# Shaping a minibinder against trans-aconitate methyltransferase

The target is trans-aconitate methyltransferase from Kineococcus.

Target sequence: MSHGHTHPPAHTQAHTHRAGHEDGHRRALDLDALVFGDQLTAVLDTVLAELGDRTPHRVVDLGAGTGTGSRLLRDRLPGADLTAVDNDPGMLTHLRAQGFTALAADLDDGFPDLPGVDLVWASSSLHHVTDPAPLLTGARAALAPGGVLAVVEVEGLPAFTTDPAEDRARTAALAAGWNHHPDWTATLRAAGFTVQRHDVTTTAEPSAAAQEYARLWLERYLHLDGADEGGALTALLAGDLVLSPRATRALWLARAAS

Starting minibinder: MPEPLSLRRTSKTLTVTYQDDDNNRVIIITEKGDKLKIKVYDAASGGSDDGLLGAHRYDIKTGRFVGTNEELYAVLRRYVEYFLRR

All the structures and binding effects described here are predicted by computation, and none has been measured.

## The strand facing target H128, and outlying loops

The first variant, G47Y/A55V, ranks higher than the starting design. Binder A55, on strand 5, rests against target H128, and the larger, branched valine keeps that contact while also reaching target T130. Binder loop position 47 makes no lasting contact as either glycine or tyrosine.

The binder shifts, so that its R57 gains a salt bridge to target D109, while its K37 loses one to target D106 and its T68 and N69 let go of target H180. Fuller packing by the valine is a plausible cause of the gain, although neither mutation is tested alone. Both are carried forward in the running best.

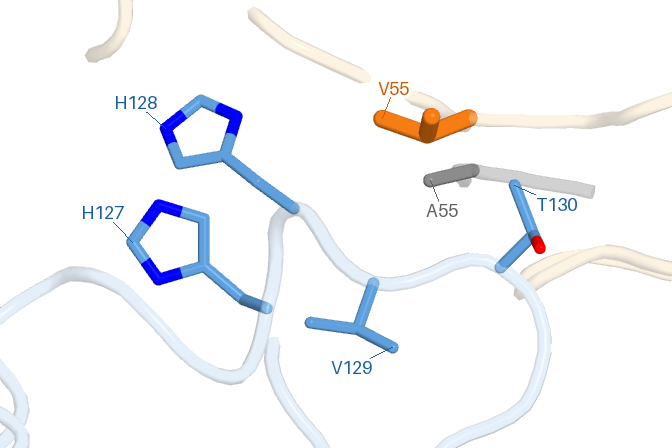
A55V is shown with the old side chain in gray, the new one in orange, and target H127, H128, V129 and T130 in blue. The close-ups each come from a single predicted structure, whose polar contacts are dashed; the text counts only contacts that most of the models share.

T68N ranks lower than the running best. The binder's loop threonine only grazes target H127, V129 and T130, and asparagine finds no stable partner. The pose moves, and binder V66 comes away from target T130. Threonine's branched side chain may help hold this stretch in place, and it is retained.

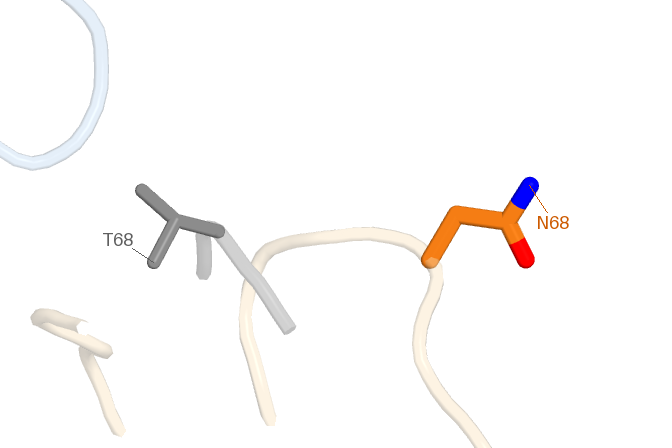
T68N is shown with the old binder laid onto the new pose and no target residue near enough to draw.

With K12E, the design ranks far worse. Neither residue at this binder loop position engages the target, yet the pose changes and binder R57 loses its contacts with target D108 and D109. Reversing the charge might be unfavorable toward an acidic surface even at a distance, but no direct contact explains the drop. The lysine stays.

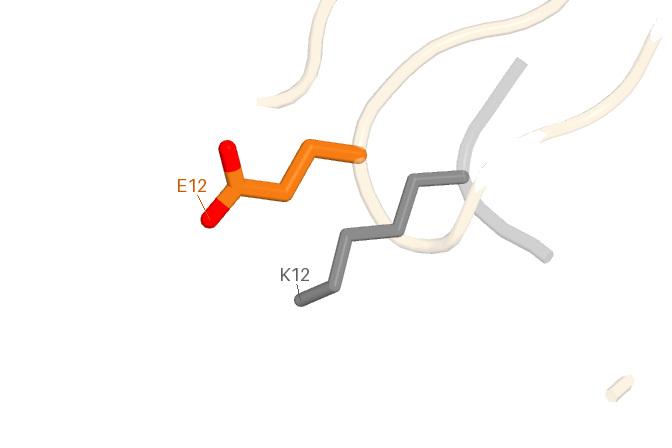
K12E is shown with no target residue close enough to appear.

## The loop beside target W217 and R220

The variant D22E/A44G/D50N, which alters three binder loop positions, ranks worse. Glutamate at 22, like aspartate, leaves a negative charge beside target D225. Glycine at 44 gives up alanine's packing against target H223 and L224. Asparagine at 50 keeps the backbone hydrogen bond to target N179 and the contact with W217, and adds L157, but it loses aspartate's salt bridge to target R220. Either loss could contribute, and none of these mutations is kept.

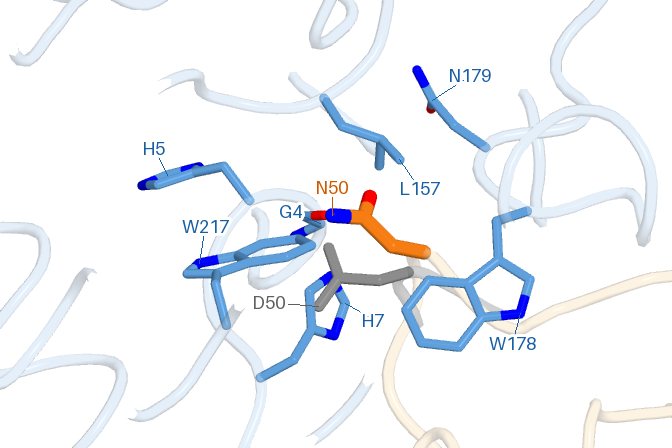
D50N is shown among target residues including L157, W178, N179 and W217.

D50F ranks better and joins the running best. Phenylalanine also gives up the salt bridge to target R220 and preserves the backbone bond to N179. Its ring, however, lies against target V154, L157, P158 and N179 as well as W217. This patch is largely nonpolar, so covering it with a large hydrophobic group probably repays the lost charge pair in a way that a small amide may not.

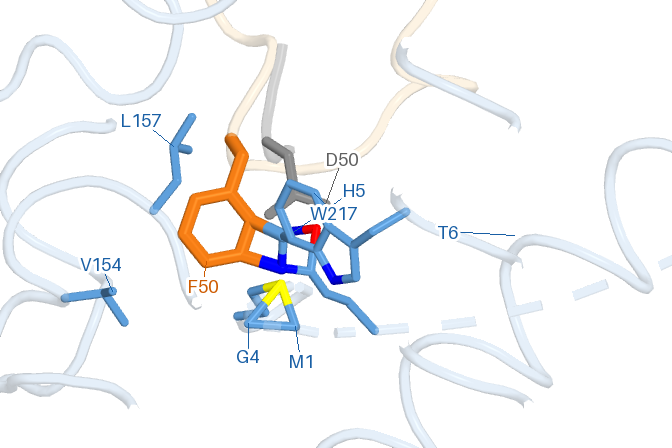
D50F is shown with nearby target residues, including V154, L157 and W217.

## The rim of the interface

N24H ranks far lower than the running best and is dropped. This position on binder strand 3 has no persistent target contact before or after the mutation. Elsewhere, hydrogen bonds disappear between binder D42 and target W178, and between binder S45 and target R220. The bulkier histidine may disturb the nearby binder structure, though any such effect is indirect.

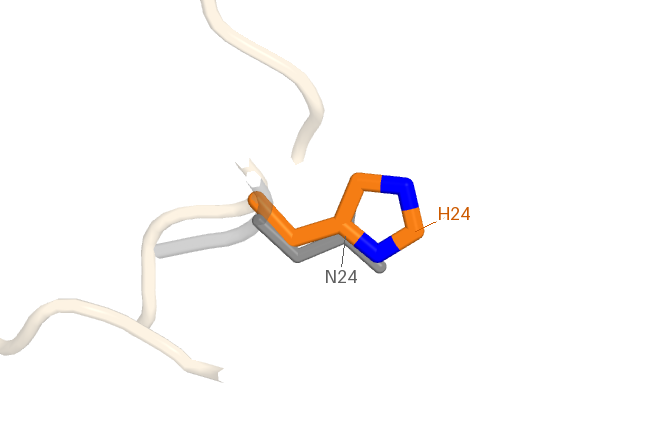
N24H is shown with no target residue within drawing range.

T68N, now made in the design carrying F50, again ranks lower. Threonine's light touch on target V129, T130 and H180 vanishes, while binder K37 and V66 lose their packing against target T130 and D131, respectively. The same result in two backgrounds strengthens the case for keeping threonine.

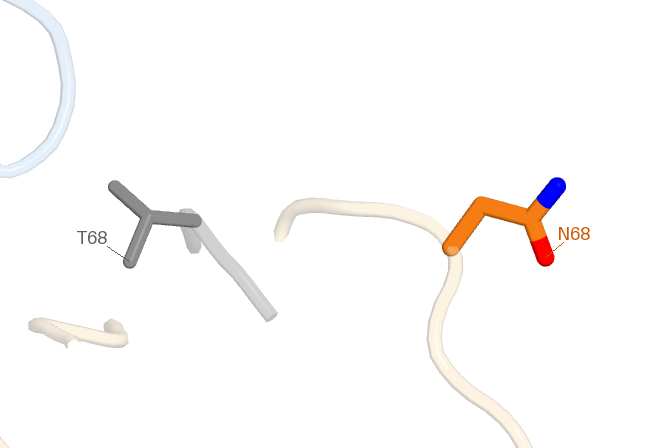
T68N is shown with the earlier binder superposed on the new pose and no target residue close enough to include.

## The central loop and its surroundings

D49S/F50S/L52F ranks far worse. In this binder loop, serine at 49 loses aspartate's hydrogen bonds to target H127 and H128. Serine at 50 retains the backbone bond to target N179 and the contact with W217, but no longer reaches V154, L157 or P158. Phenylalanine at 52 extends leucine's packing on target H128 to H127 and H180, and adds a backbone bond to N179.

The losses at the two serines probably outweigh anything gained at 52, although the separate effects are unknown. The running best is unchanged.

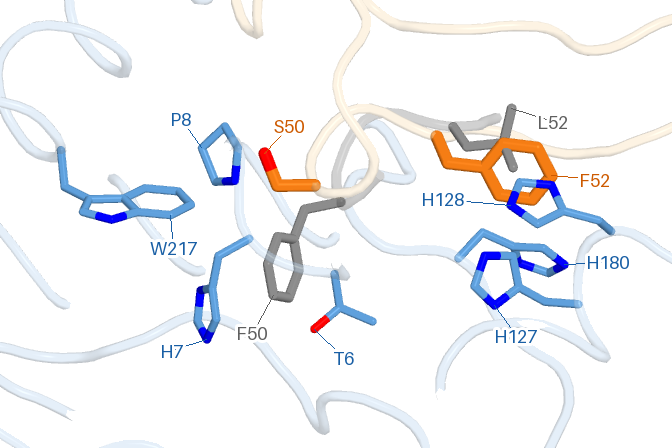
F50S and L52F are shown with target residues including H127, H128, H180 and W217.

The combination K12E/R25K/V75A ranks lower and is set aside. These binder positions lie in a loop, strand 3 and helix 1, and none holds a target contact in either form. The pose shifts, separating binder K37 from target T130 and binder V66 from target D131. K12E is a suspect given its earlier result, but the contacts do not identify a cause.

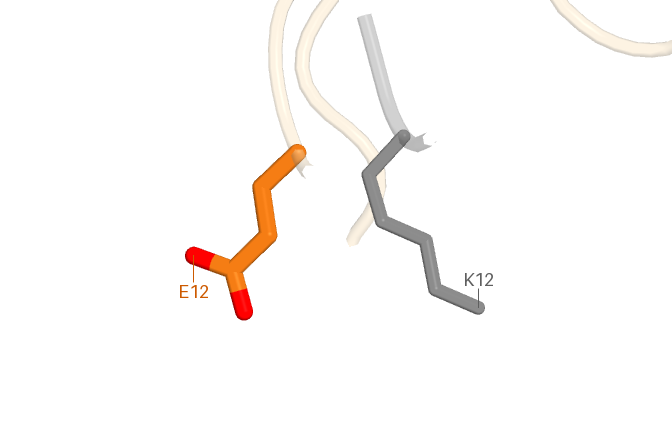
K12E is shown in this variant, with no target residue near enough to draw.

S45T/Y47W ranks below the running best. Threonine at binder loop position 45 still leans on target W178 but lacks the backbone hydrogen bond with R220 seen with serine. At binder position 47, tyrosine brushes target H25 and tryptophan merely brushes T6, so the larger ring finds little to cover. The lost bond may matter, and neither mutation is retained.

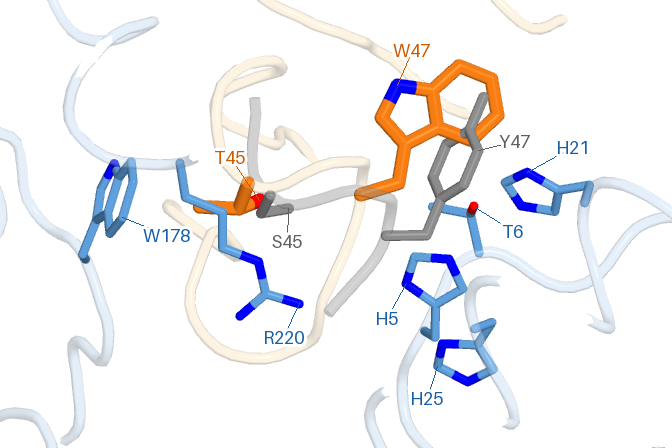
Y47W and S45T are shown with target residues including T6, H25, W178 and R220.

On its own, S48A ranks far worse and is discarded. The binder's loop serine only skims target H25 and R220, and alanine skims R220 alone. The larger change is at binder F50, which leaves target V154 and L157 for W178 and R220. This suggests that position 48 influences how the loop presents the ring to its nonpolar patch.

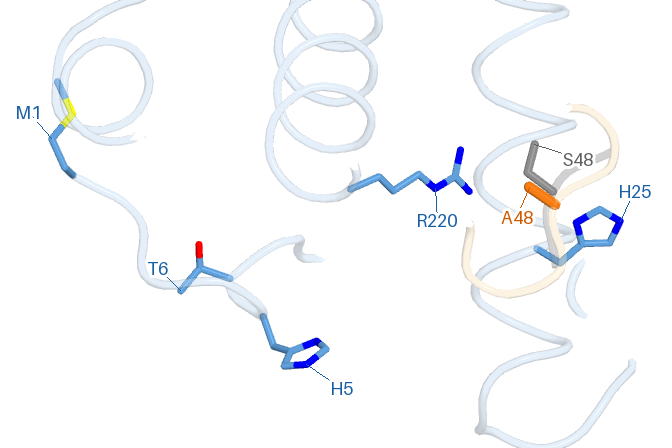
S48A is shown with target residues including H25 and R220.

## The target helix around R220 and the acidic patch at D108

S48F/H56F/R57N ranks higher and becomes the running best. Where serine hardly met the target, binder F48 lies against target L216, W217 and R220. An aromatic ring suits this helical surface, which offers leucine, tryptophan and the long arm of arginine. Binder F50 loses target P158 but keeps V154 and L157, so a serine at 48 is not required to hold it there.

On binder strand 5, position 56 only grazes target T130 with either side chain. Asparagine at 57 gives up arginine's salt bridge to target D109 and its packing on D108 and T130, and forms hydrogen bonds with those last two. In the shifted pose, binder K37 regains its salt bridge to target D106. The new aromatic packing is an attractive explanation, but the gain belongs to the three mutations together.

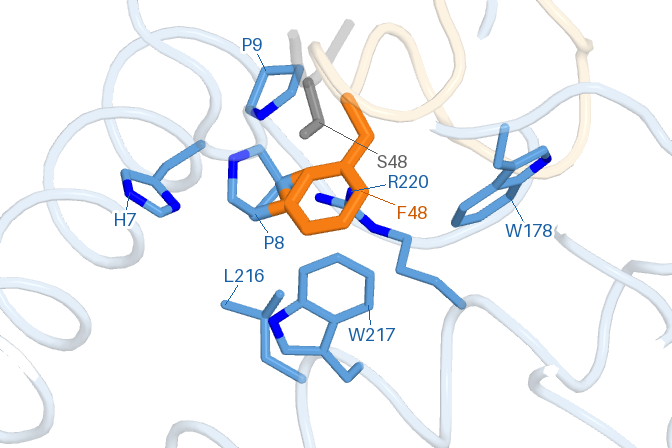
S48F is shown with target residues including W178, L216, W217 and R220.

With A43V/S45M/N57F, the design ranks far lower. Binder loop position 43 stays out of contact. Methionine at 45 extends its packing from target W178 to W217 and R220, but the backbone hydrogen bond with R220 is lost. Phenylalanine at 57 touches target D108 and T130 without being able to replace asparagine's hydrogen bonds.

The pose also moves, breaking the links from binder K37 to target D106 and from binder D49 to target H127. Trading polar interactions for hydrophobic bulk seems costly here, and the running best stands.

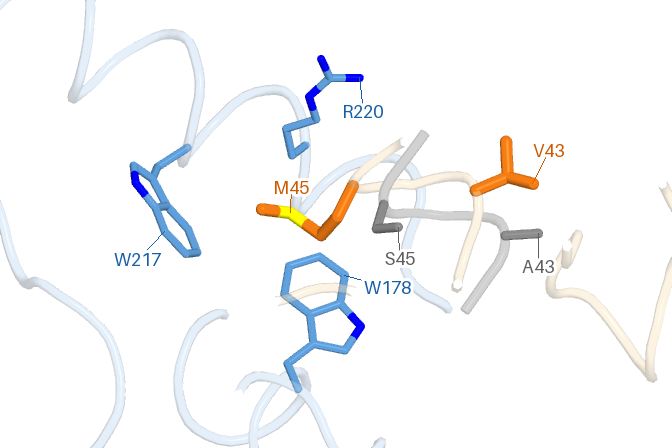
S45M and A43V are shown with target W178, W217 and R220.

A44L/F48V ranks worse and is not kept. Leucine at binder position 44 meets the same target residues as alanine, H223 and L224. Valine at 48 still reaches target R220 but falls short of L216 and W217. Losing the ring's broad contact is the likelier cause, although the leucine may contribute.

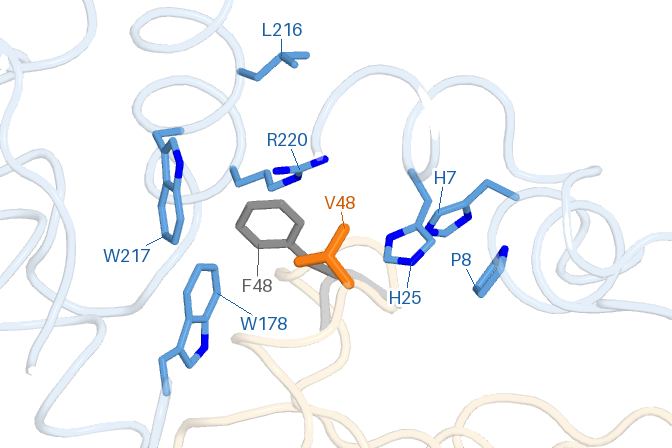
F48V is shown with target residues including L216, W217 and R220.

## The whole interface

The overall best design carries G47Y/S48F/D50F/A55V/H56F/R57N. It ranks far higher than the start, and its interface is predicted with confidence.

Final sequence: MPEPLSLRRTSKTLTVTYQDDDNNRVIIITEKGDKLKIKVYDAASGYFDFGLLGVFNYDIKTGRFVGTNEELYAVLRRYVEYFLRR

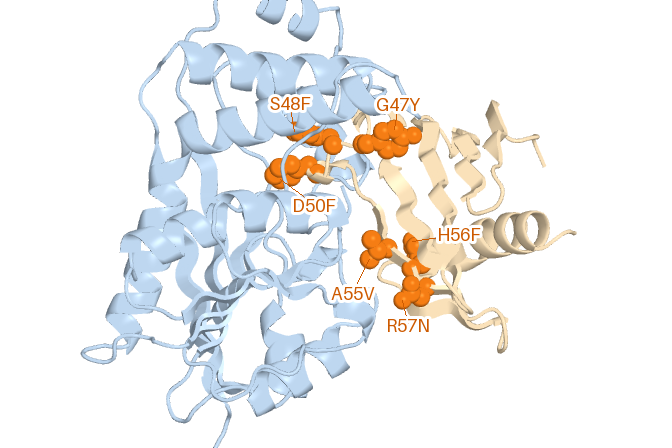
The final complex is shown with the target in pale blue, the binder in pale orange and the side chains that differ from the start as orange spheres.

The predictions favor aromatic side chains in the binder's central loop, with F50 against target V154, L157 and W217, and F48 against target L216, W217 and R220. Of the retained mutations, only D50F is tested alone. Around these rings, the favored design keeps binder A44 against target H223 and L224, S45 beside target W178 and R220, and a compact hydrophobic V55 over target H128 and T130.

Where the target offers charges and hydrogen bonds, the predictions favor polar partners: binder D49 for target H127 and H128, binder N57 for target D108 and T130, and the positive binder K37 for target D106 and D108.

They disfavor variants that shrink the binder's rings at 48 or 50, put alanine at 48, or strip hydrogen bonds from 45, 49 or 57, though most of that evidence comes from combined mutations. They also favor leaving binder K12, N24 and T68 as they are, since the replacements tried rank lower even though these positions have little or no direct contact with the target.